# Side-chain replacements in a nanobody against a cupin type-2 domain-containing protein

The target was a cupin type-2 domain-containing protein from Pseudomonadota.

Target sequence: MFNIKIETPSLWRGLATAGIVLTAASAASAGDCPADKFKPDVREKVDFKAVGVTDTTLGSIDLEKEPANIKGRELRFRKLVIQPDGIVPWHSHGDRPALIYVAEGEIIEYASNCVVPIVHKAGEIRPEKSGTSHWWKNLGDKTVVLFVGDVRRDPDDHHM

Starting nanobody, numbered sequentially along the chain: QLQLVESGGGLVQAGGSMRLSCAASGTFRILRMGWHRQAPGKQRELVAKIFRESPYYDDSVKGRFTISRDNTKNTVYLQMNSLKVEDTAVYYCAAFTDVNNPDYYWGQGTQVTVSS

The two are predicted to dock like this:
Amino acid sequence: MFNIKIETPSLWRGLATAGIVLTAASAASAGDCPADKFKPDVREKVDFKAVGVTDTTLGSIDLEKEPANIKGRELRFRKLVIQPDGIVPWHSHGDRPALIYVAEGEIIEYASNCVVPIVHKAGEIRPEKSGTSHWWKNLGDKTVVLFVGDVRRDPDDHHM
Amino acid sequence: QLQLVESGGGLVQAGGSMRLSCAASGTFRILRMGWHRQAPGKQRELVAKIFRESPYYDDSVKGRFTISRDNTKNTVYLQMNSLKVEDTAVYYCAAFTDVNNPDYYWGQGTQVTVSS
């Protein structure tokens, strides 16, 4: 007659499921004009000069020479550096669409079609398309860095 | 039609403390408030500013002055501690608003005099 003693060790094993550390990526959404604050032509052009802004072209692609074959256009990538109290003067996006990425700092947009100024934070993207005119100011104490992708007319086209 | 009214200035001995207030009145939305000062024979210079919840101080006042804001009252404060004779100046409140204009609004100023 066999008495089988089964010694069951106490369950000390960590069921360490390799925990996926989900860092909640705060999805930085593009700062937009609130829907109830949108109003066409609420801000008129104001004429002032750039202050404390540098604009450096980092690279470009001649789109006419690519399979995309967009005549007379280049895809440009730029870096803007805007000092504290820096001003990007009024400009319009007729036929030059752009995507603006805020890499560092926060900047304030005064858009032609928004009753209130728009705050843009680091990590946000601001699309700029036809019907938008605006100026920007750095109201903070830190340098603002923007990266801008745009599709512009040939560099010799000074009319836009 | 933004008006900025400073108060709380006056005479104080060196090493003393003083608190300035600036009340904003008007229909404009205020984005940034701050304090500047102008000593006799000098240009107006930044003392402190507050944008959203982020304060900034000139190095000459860092650790001695504290800026704070009460958004419910549209009021900015400057707590000035360990005052020095070189802090003697007219102190001006400044505001930047939602108006379509890159310029600051200024108060009329309040005198701070620090005696040795």

All structures and outcomes were computed, and none was confirmed by experiment.

Variant 1. Asparagine 100 in the binder's CDR3 was changed to tyrosine. The asparagine lay against target Arg43 and hydrogen-bonded to Trp135 and the Glu44 backbone. The replacement was predicted to destabilize the complex severely, so the starting design remained the parent sequence. No reliable binding mode emerged, probably because a bulky ring could not reproduce the small amide's hydrogen bonds.

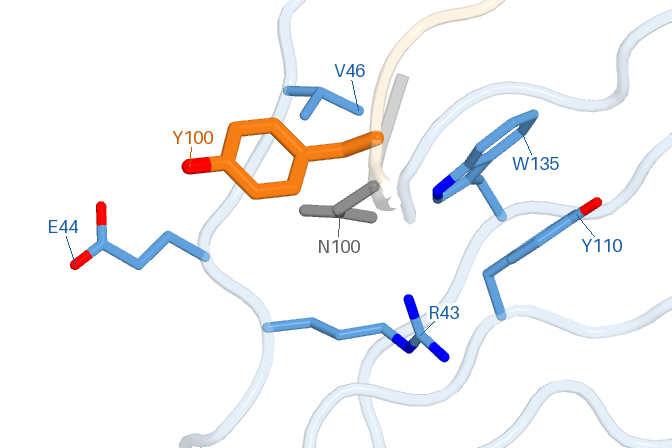
Asparagine 100 (old side chain, gray) to tyrosine (new, orange), with target Arg43, Glu44 and Trp135 (blue). Dashes in these pictures mark polar contacts in a single prediction; only those that persist from model to model count as bonds in the text.

Variant 2. The replacement was valine 99 to serine, at a CDR3 position that only grazed target Arg43, Tyr110 and Trp135. This variant ranked higher and became the parent sequence. Serine made the same faint contacts, so the gain may reflect a small polar residue suiting a position with little to pack against.

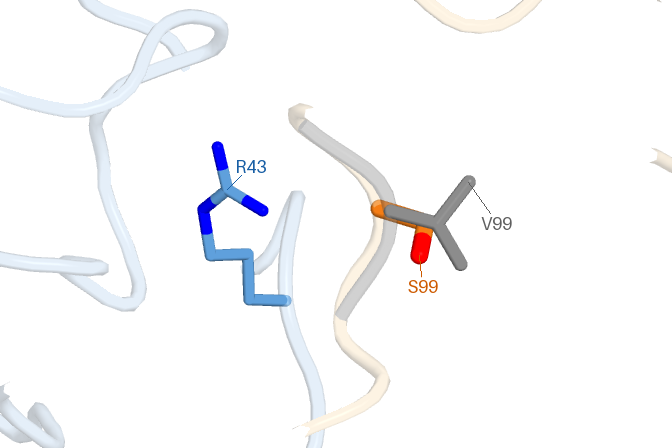
Valine 99 to serine, beside target Arg43.

Variant 3. Arginine 52 to glycine in CDR2 was combined with asparagine 100 to aspartate. Arg52 formed a salt bridge with target Glu106, near the like-charged Lys121, while Asn100 bonded to target Glu44 and Trp135. The pair was computed to be highly unfavorable, and the nanobody could not be placed with confidence. Glycine cannot form a salt bridge and aspartate lacks the amide's hydrogen-bond donor, so either could have been responsible.

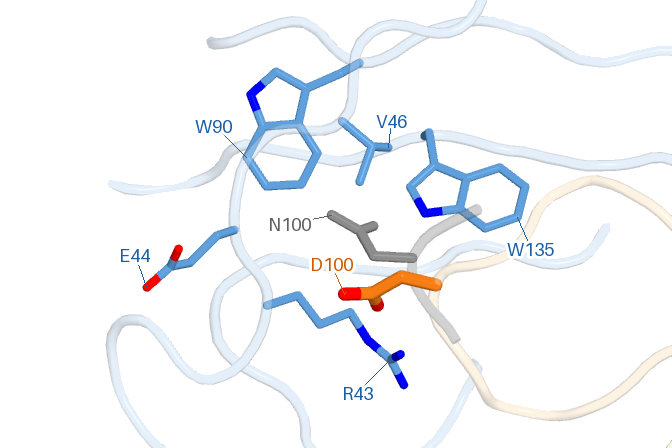
Asparagine 100 to aspartate, among target Arg43, Glu44 and Trp135.

Variant 4. Arginine 52 was changed to serine and asparagine 101 to glutamine. The arginine paired with target Glu106, whereas the CDR3 asparagine only brushed target Trp135. The variant ranked lower than the parent sequence. Gln101 kept that light contact, but Ser52 scarcely reached Glu106, making the lost salt bridge the likelier cause.

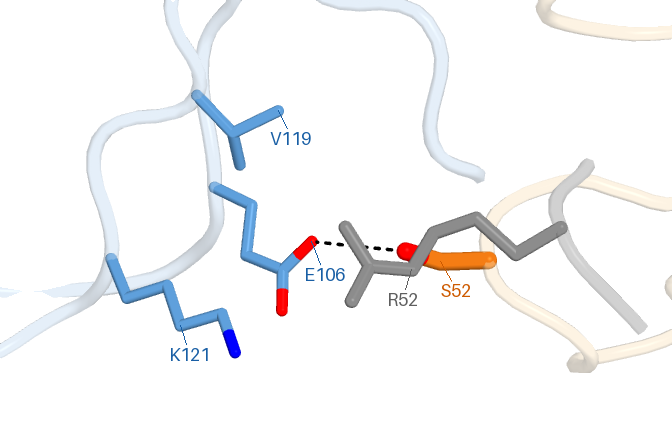
Arginine 52 to serine, with target Glu106, Val119 and Lys121.

Variant 5. Phenylalanine 96, a CDR3 residue resting on target Lys137 and Leu139, was changed to tryptophan. Predicted stability was essentially unchanged, and phenylalanine was retained. Tryptophan kept both contacts, added packing against target Trp135 and hydrogen-bonded to Tyr110. Binder Lys49, however, lost its bond to the target's Gly140 backbone, which may have offset these gains.

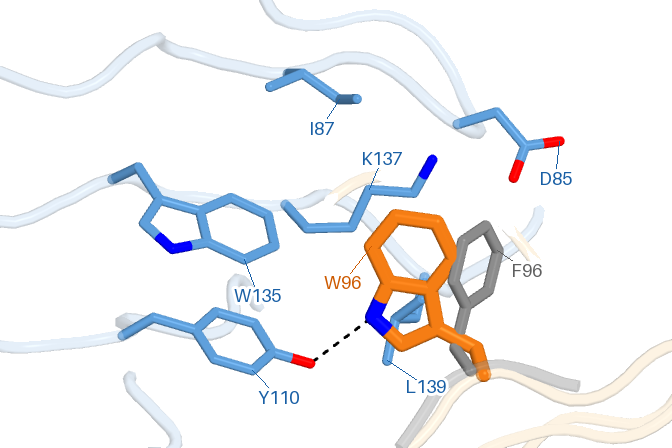
Phenylalanine 96 to tryptophan, with target Tyr110, Trp135, Lys137 and Leu139.

Variant 6. Arginine 52 to lysine was paired with proline 102 to methionine. Arg52 bridged to target Glu106, and the CDR3 proline sat against target Val46, Phe48 and Trp135. Together the replacements were predicted to destabilize the complex greatly. No dependable arrangement was found even though lysine preserved the charge, suggesting that arginine's reach, proline's rigid ring or both mattered.

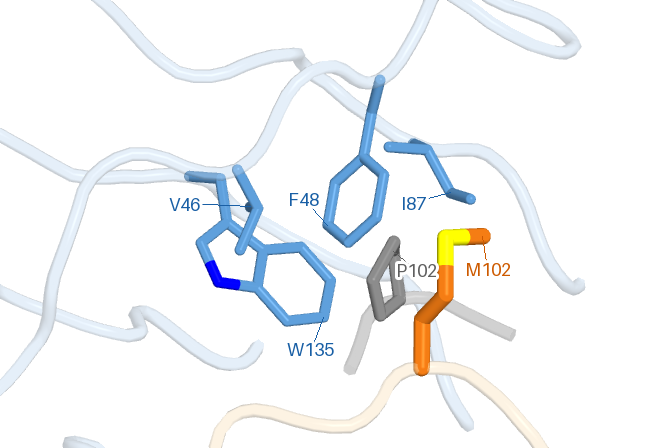
Proline 102 to methionine, with target Val46, Phe48, Ile87 and Trp135.

Variant 7. Serine 99, in marginal contact with target Arg43, Tyr110 and Trp135, was changed to isoleucine. This was computed to be unfavorable. The contacts stayed the same and did not explain the result. Isoleucine, like the original valine, is hydrophobic and branched next to the backbone, a combination that may suit this loop position poorly.

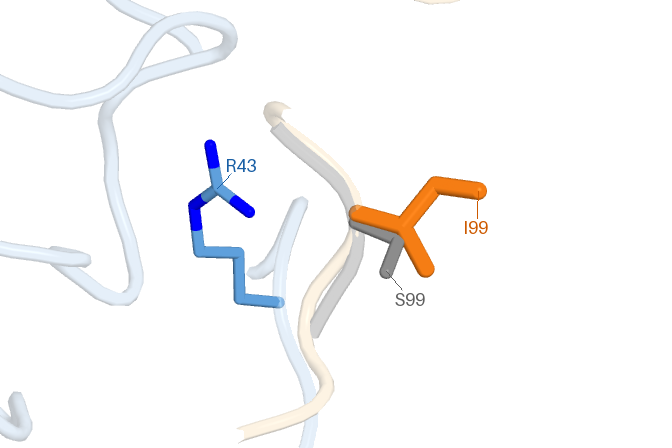
Serine 99 to isoleucine, beside target Arg43.

Variant 8. The replacements were tyrosine 56 to asparagine in CDR2 and proline 102 to leucine. The tyrosine leaned on target Asp141, and the proline on target Val46, Phe48 and Trp135. The variant ranked far lower and gave no trustworthy binding geometry. Leucine is nonpolar but does not restrain a loop as proline does, which offered one explanation; loss of the tyrosine's packing offered another.

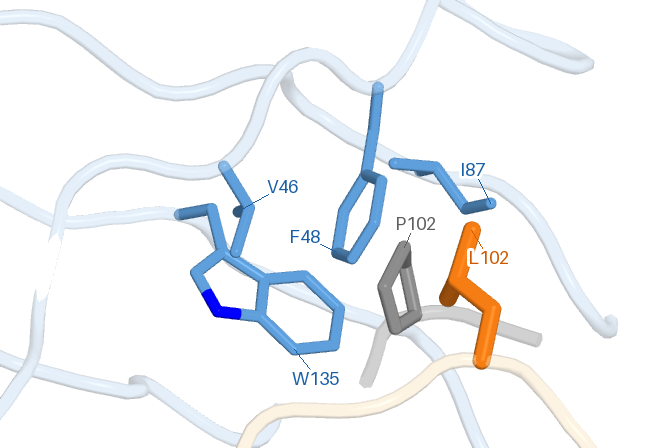
Proline 102 to leucine, with target Val46, Phe48, Ile87 and Trp135.

Variant 9. Arginine 32 in CDR1 was changed to serine, and tyrosine 104 in CDR3 to aspartate. Arg32 formed a salt bridge with target Asp85, packed against Leu139 and bonded to its backbone; Tyr104 also hydrogen-bonded to Asp85. The ranking hardly moved, and neither replacement was kept. Ser32 only skimmed Leu139, and Asp104 made no lasting contact. Binder Lys49 switched its hydrogen bond from the backbone of target Gly140 to that of Leu139 and still paired with Asp85, perhaps covering for the losses.

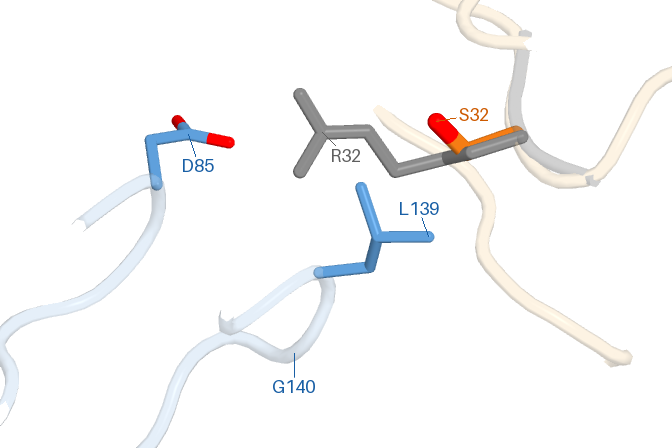
Arginine 32 to serine, with target Asp85, Leu139 and Gly140.

Variant 10. Asparagine 100, which engaged target Arg43, Glu44 and Trp135, was changed to tryptophan. A large destabilization was predicted, with no credible placement of the nanobody. Although tryptophan can donate a hydrogen bond, its double ring was probably too large for the space asparagine occupied.

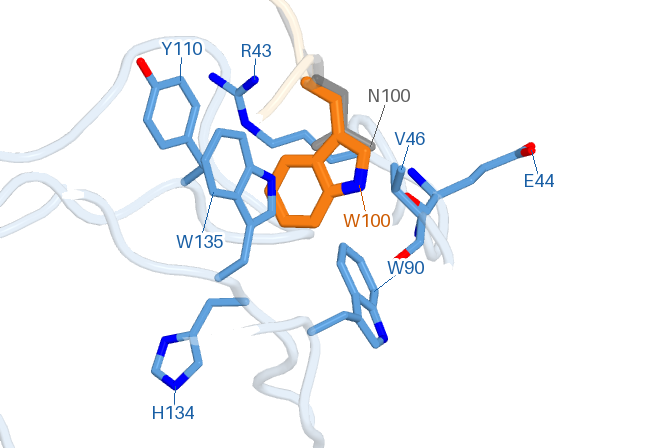
Asparagine 100 to tryptophan, overlaid on the parent's pose, with target Arg43, Glu44, Trp90 and Trp135.

Variant 11. Arginine 29 to isoleucine in CDR1 was combined with asparagine 101 to serine. Arg29 had no persistent partner, and Asn101 lightly touched target Trp135. The pair was predicted to stabilize the complex, and both replacements entered the parent sequence. Ile29 packed against target Ala27 and Val116, Ser101 remained peripheral, and binder Phe51 gained contact with target Glu106. The new nonpolar packing may have helped, but neither replacement was tested alone.

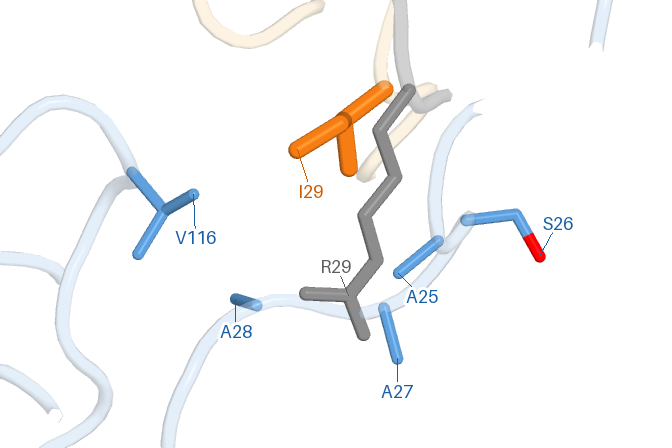
Arginine 29 to isoleucine, with the previous binder overlaid on the new pose near target Ala27 and Val116.

Variant 12. Glutamate 53, a CDR2 residue without consistent target contact, was changed to glycine. The replacement was computed to be favorable and was carried forward. Glycine made no steady contact either, although binder Lys49 gained packing against target Asp141 and binder Phe51 lost its contact with target Glu106. The benefit was presumably indirect, through greater backbone freedom or less negative charge on a loop facing acidic residues.

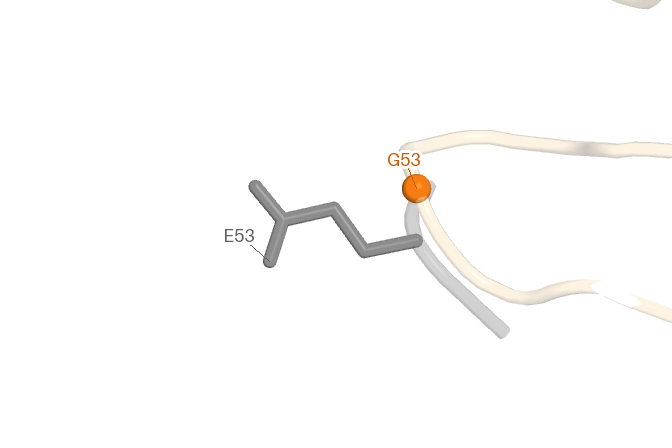
Glutamate 53 to glycine, with no target residue near enough to be drawn.

Variant 13. Arginine 52 was changed to tyrosine and asparagine 100 to histidine. Arg52 paired with target Glu106 and lay against Val119, while Asn100 contacted target Arg43, Glu44 and Trp135. This variant ranked far below the parent sequence and had no well-defined binding mode. Rings at these positions could have disrupted either set of polar interactions.

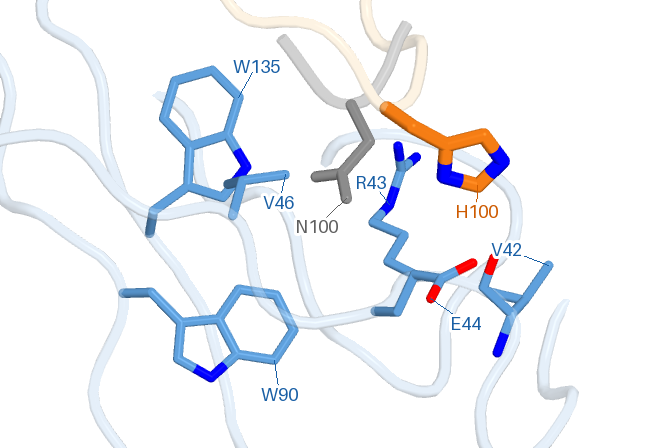
Asparagine 100 to histidine, overlaid on the parent's pose, with target Arg43, Glu44 and Trp135.

Variant 14. Isoleucine 29 to valine accompanied serine 99 to phenylalanine. Ile29 rested on target Ala27 and Val116, and Ser99 grazed target Arg43, Tyr110 and Trp135. The computed effect was neutral, and the parent sequence stood. Val29 lost the packing, while Phe99 touched the target as lightly as serine had. Unless opposing effects cancelled, the Ile29 contact was dispensable and bulk alone was no obstacle at position 99.

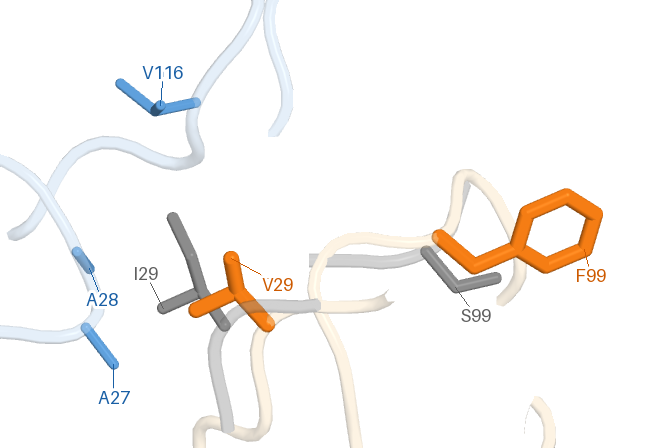
Isoleucine 29 to valine and serine 99 to phenylalanine, with target Ala27, Ala28 and Val116.

Variant 15. Asparagine 100 was changed to glutamine and serine 101 to leucine. Asn100 packed against target Arg43 and bonded to Glu44 and Trp135, the last of which Ser101 just reached. The combination was computed to be strongly unfavorable. Gln100 kept only the Arg43 contact, and the nanobody shifted, with Leu101 meeting target Val46 and binder Pro102 meeting target Ile87. Binder Lys49 lost its contacts with target Gly140 and Asp141. One extra methylene probably misplaced the amide, though leucine may also have driven the shift.

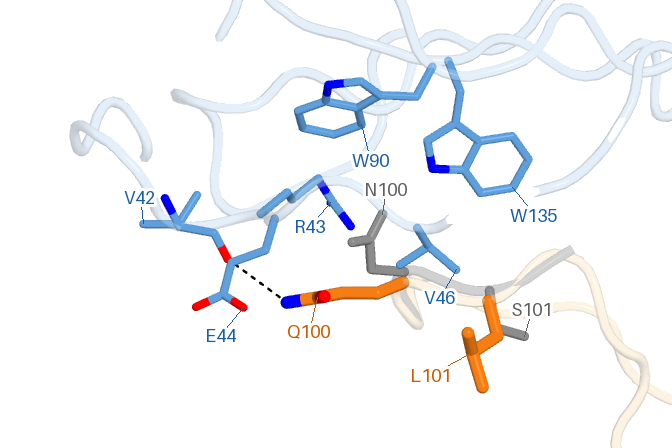
Asparagine 100 to glutamine and serine 101 to leucine, with target Arg43, Glu44, Val46 and Trp135.

Variant 16. The CDR3 replacements were threonine 97 to leucine and serine 99 to lysine. Thr97 bonded through its backbone to target Tyr110, and Ser99 sat at the edge of target Arg43, Tyr110 and Trp135. The variant ranked lower. Its contacts were unchanged and gave no clear reason, although lysine near the positive Arg43 or altered loop preferences might have contributed.

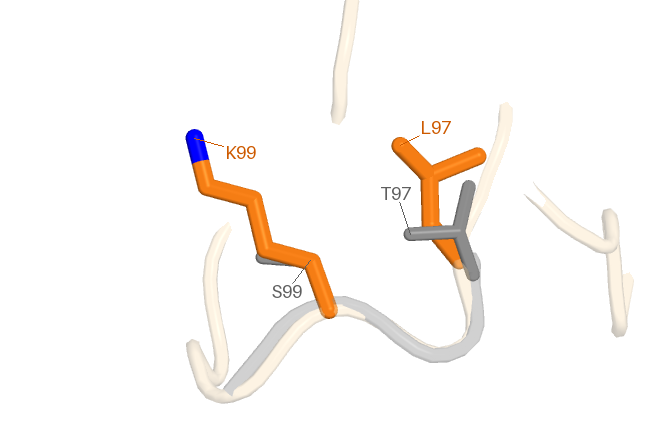
Threonine 97 to leucine and serine 99 to lysine, with no target residue near enough to be drawn.

Variant 17. Proline 102, seated against target Phe48 and Trp135, was changed to glutamate. The replacement was predicted to destabilize the complex. Glu102 retained only the Phe48 contact, and binder Lys49 lost its hold on target Gly140 and Asp141. A flexible, charged side chain was probably a poor substitute for a compact ring on this aromatic surface.

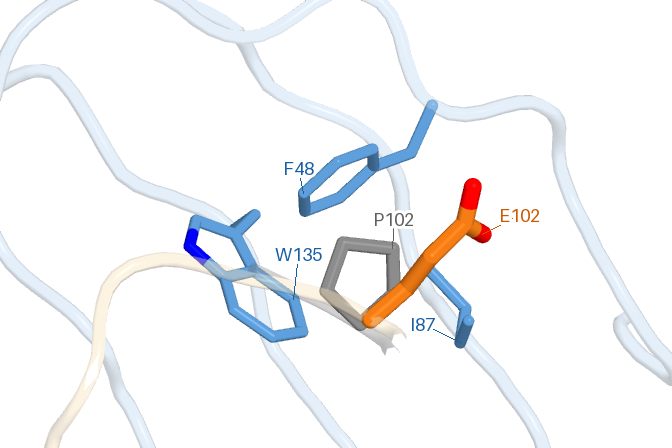
Proline 102 to glutamate, with target Phe48, Ile87 and Trp135.

The best design was variant 12, which carried arginine 29 to isoleucine, glutamate 53 to glycine, valine 99 to serine and asparagine 101 to serine. It ranked far higher than the start, and its interface was predicted with moderate confidence.

Final sequence: QLQLVESGGGLVQAGGSMRLSCAASGTFIILRMGWHRQAPGKQRELVAKIFRGSPYYDDSVKGRFTISRDNTKNTVYLQMNSLKVEDTAVYYCAAFTDSNSPDYYWGQGTQVTVSS

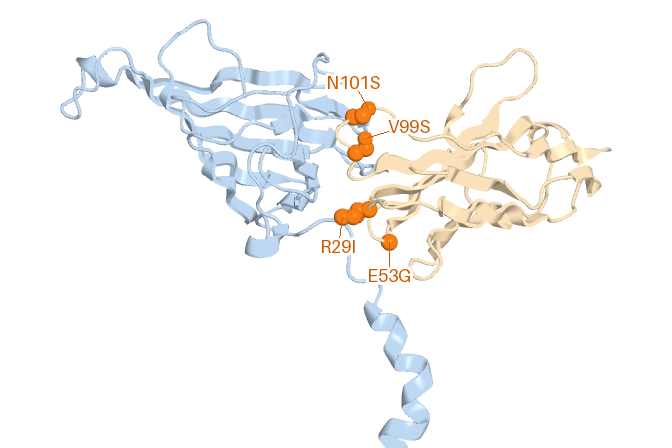
The final complex, with the target pale blue, the binder pale orange and side chains that differ from the start as orange spheres.

Overall, the predictions favored preserving the central contacts and adjusting their surroundings. The clearest preference was for asparagine at binder position 100, bonded to target Trp135 and the Glu44 backbone; every variant that replaced it ranked far lower. Proline was preferred at 102, against target Phe48 and Trp135. Arginine appeared best at 52, opposite target Glu106, although it was only replaced alongside other residues. Position 96 accepted phenylalanine or tryptophan against target Lys137 and Leu139. Binder Leu31, Lys49, Phe51 and Asp98 also carried contacts but were never varied, whereas Arg32 and Tyr104 could be replaced together at little predicted cost.

Around this core, the predictions favored glycine at 53, serine at 99, and isoleucine at 29 together with serine at 101. They argued against aromatic rings at 100, glutamate at 102, valine or isoleucine at 99, and leucine at 97 combined with lysine at 99.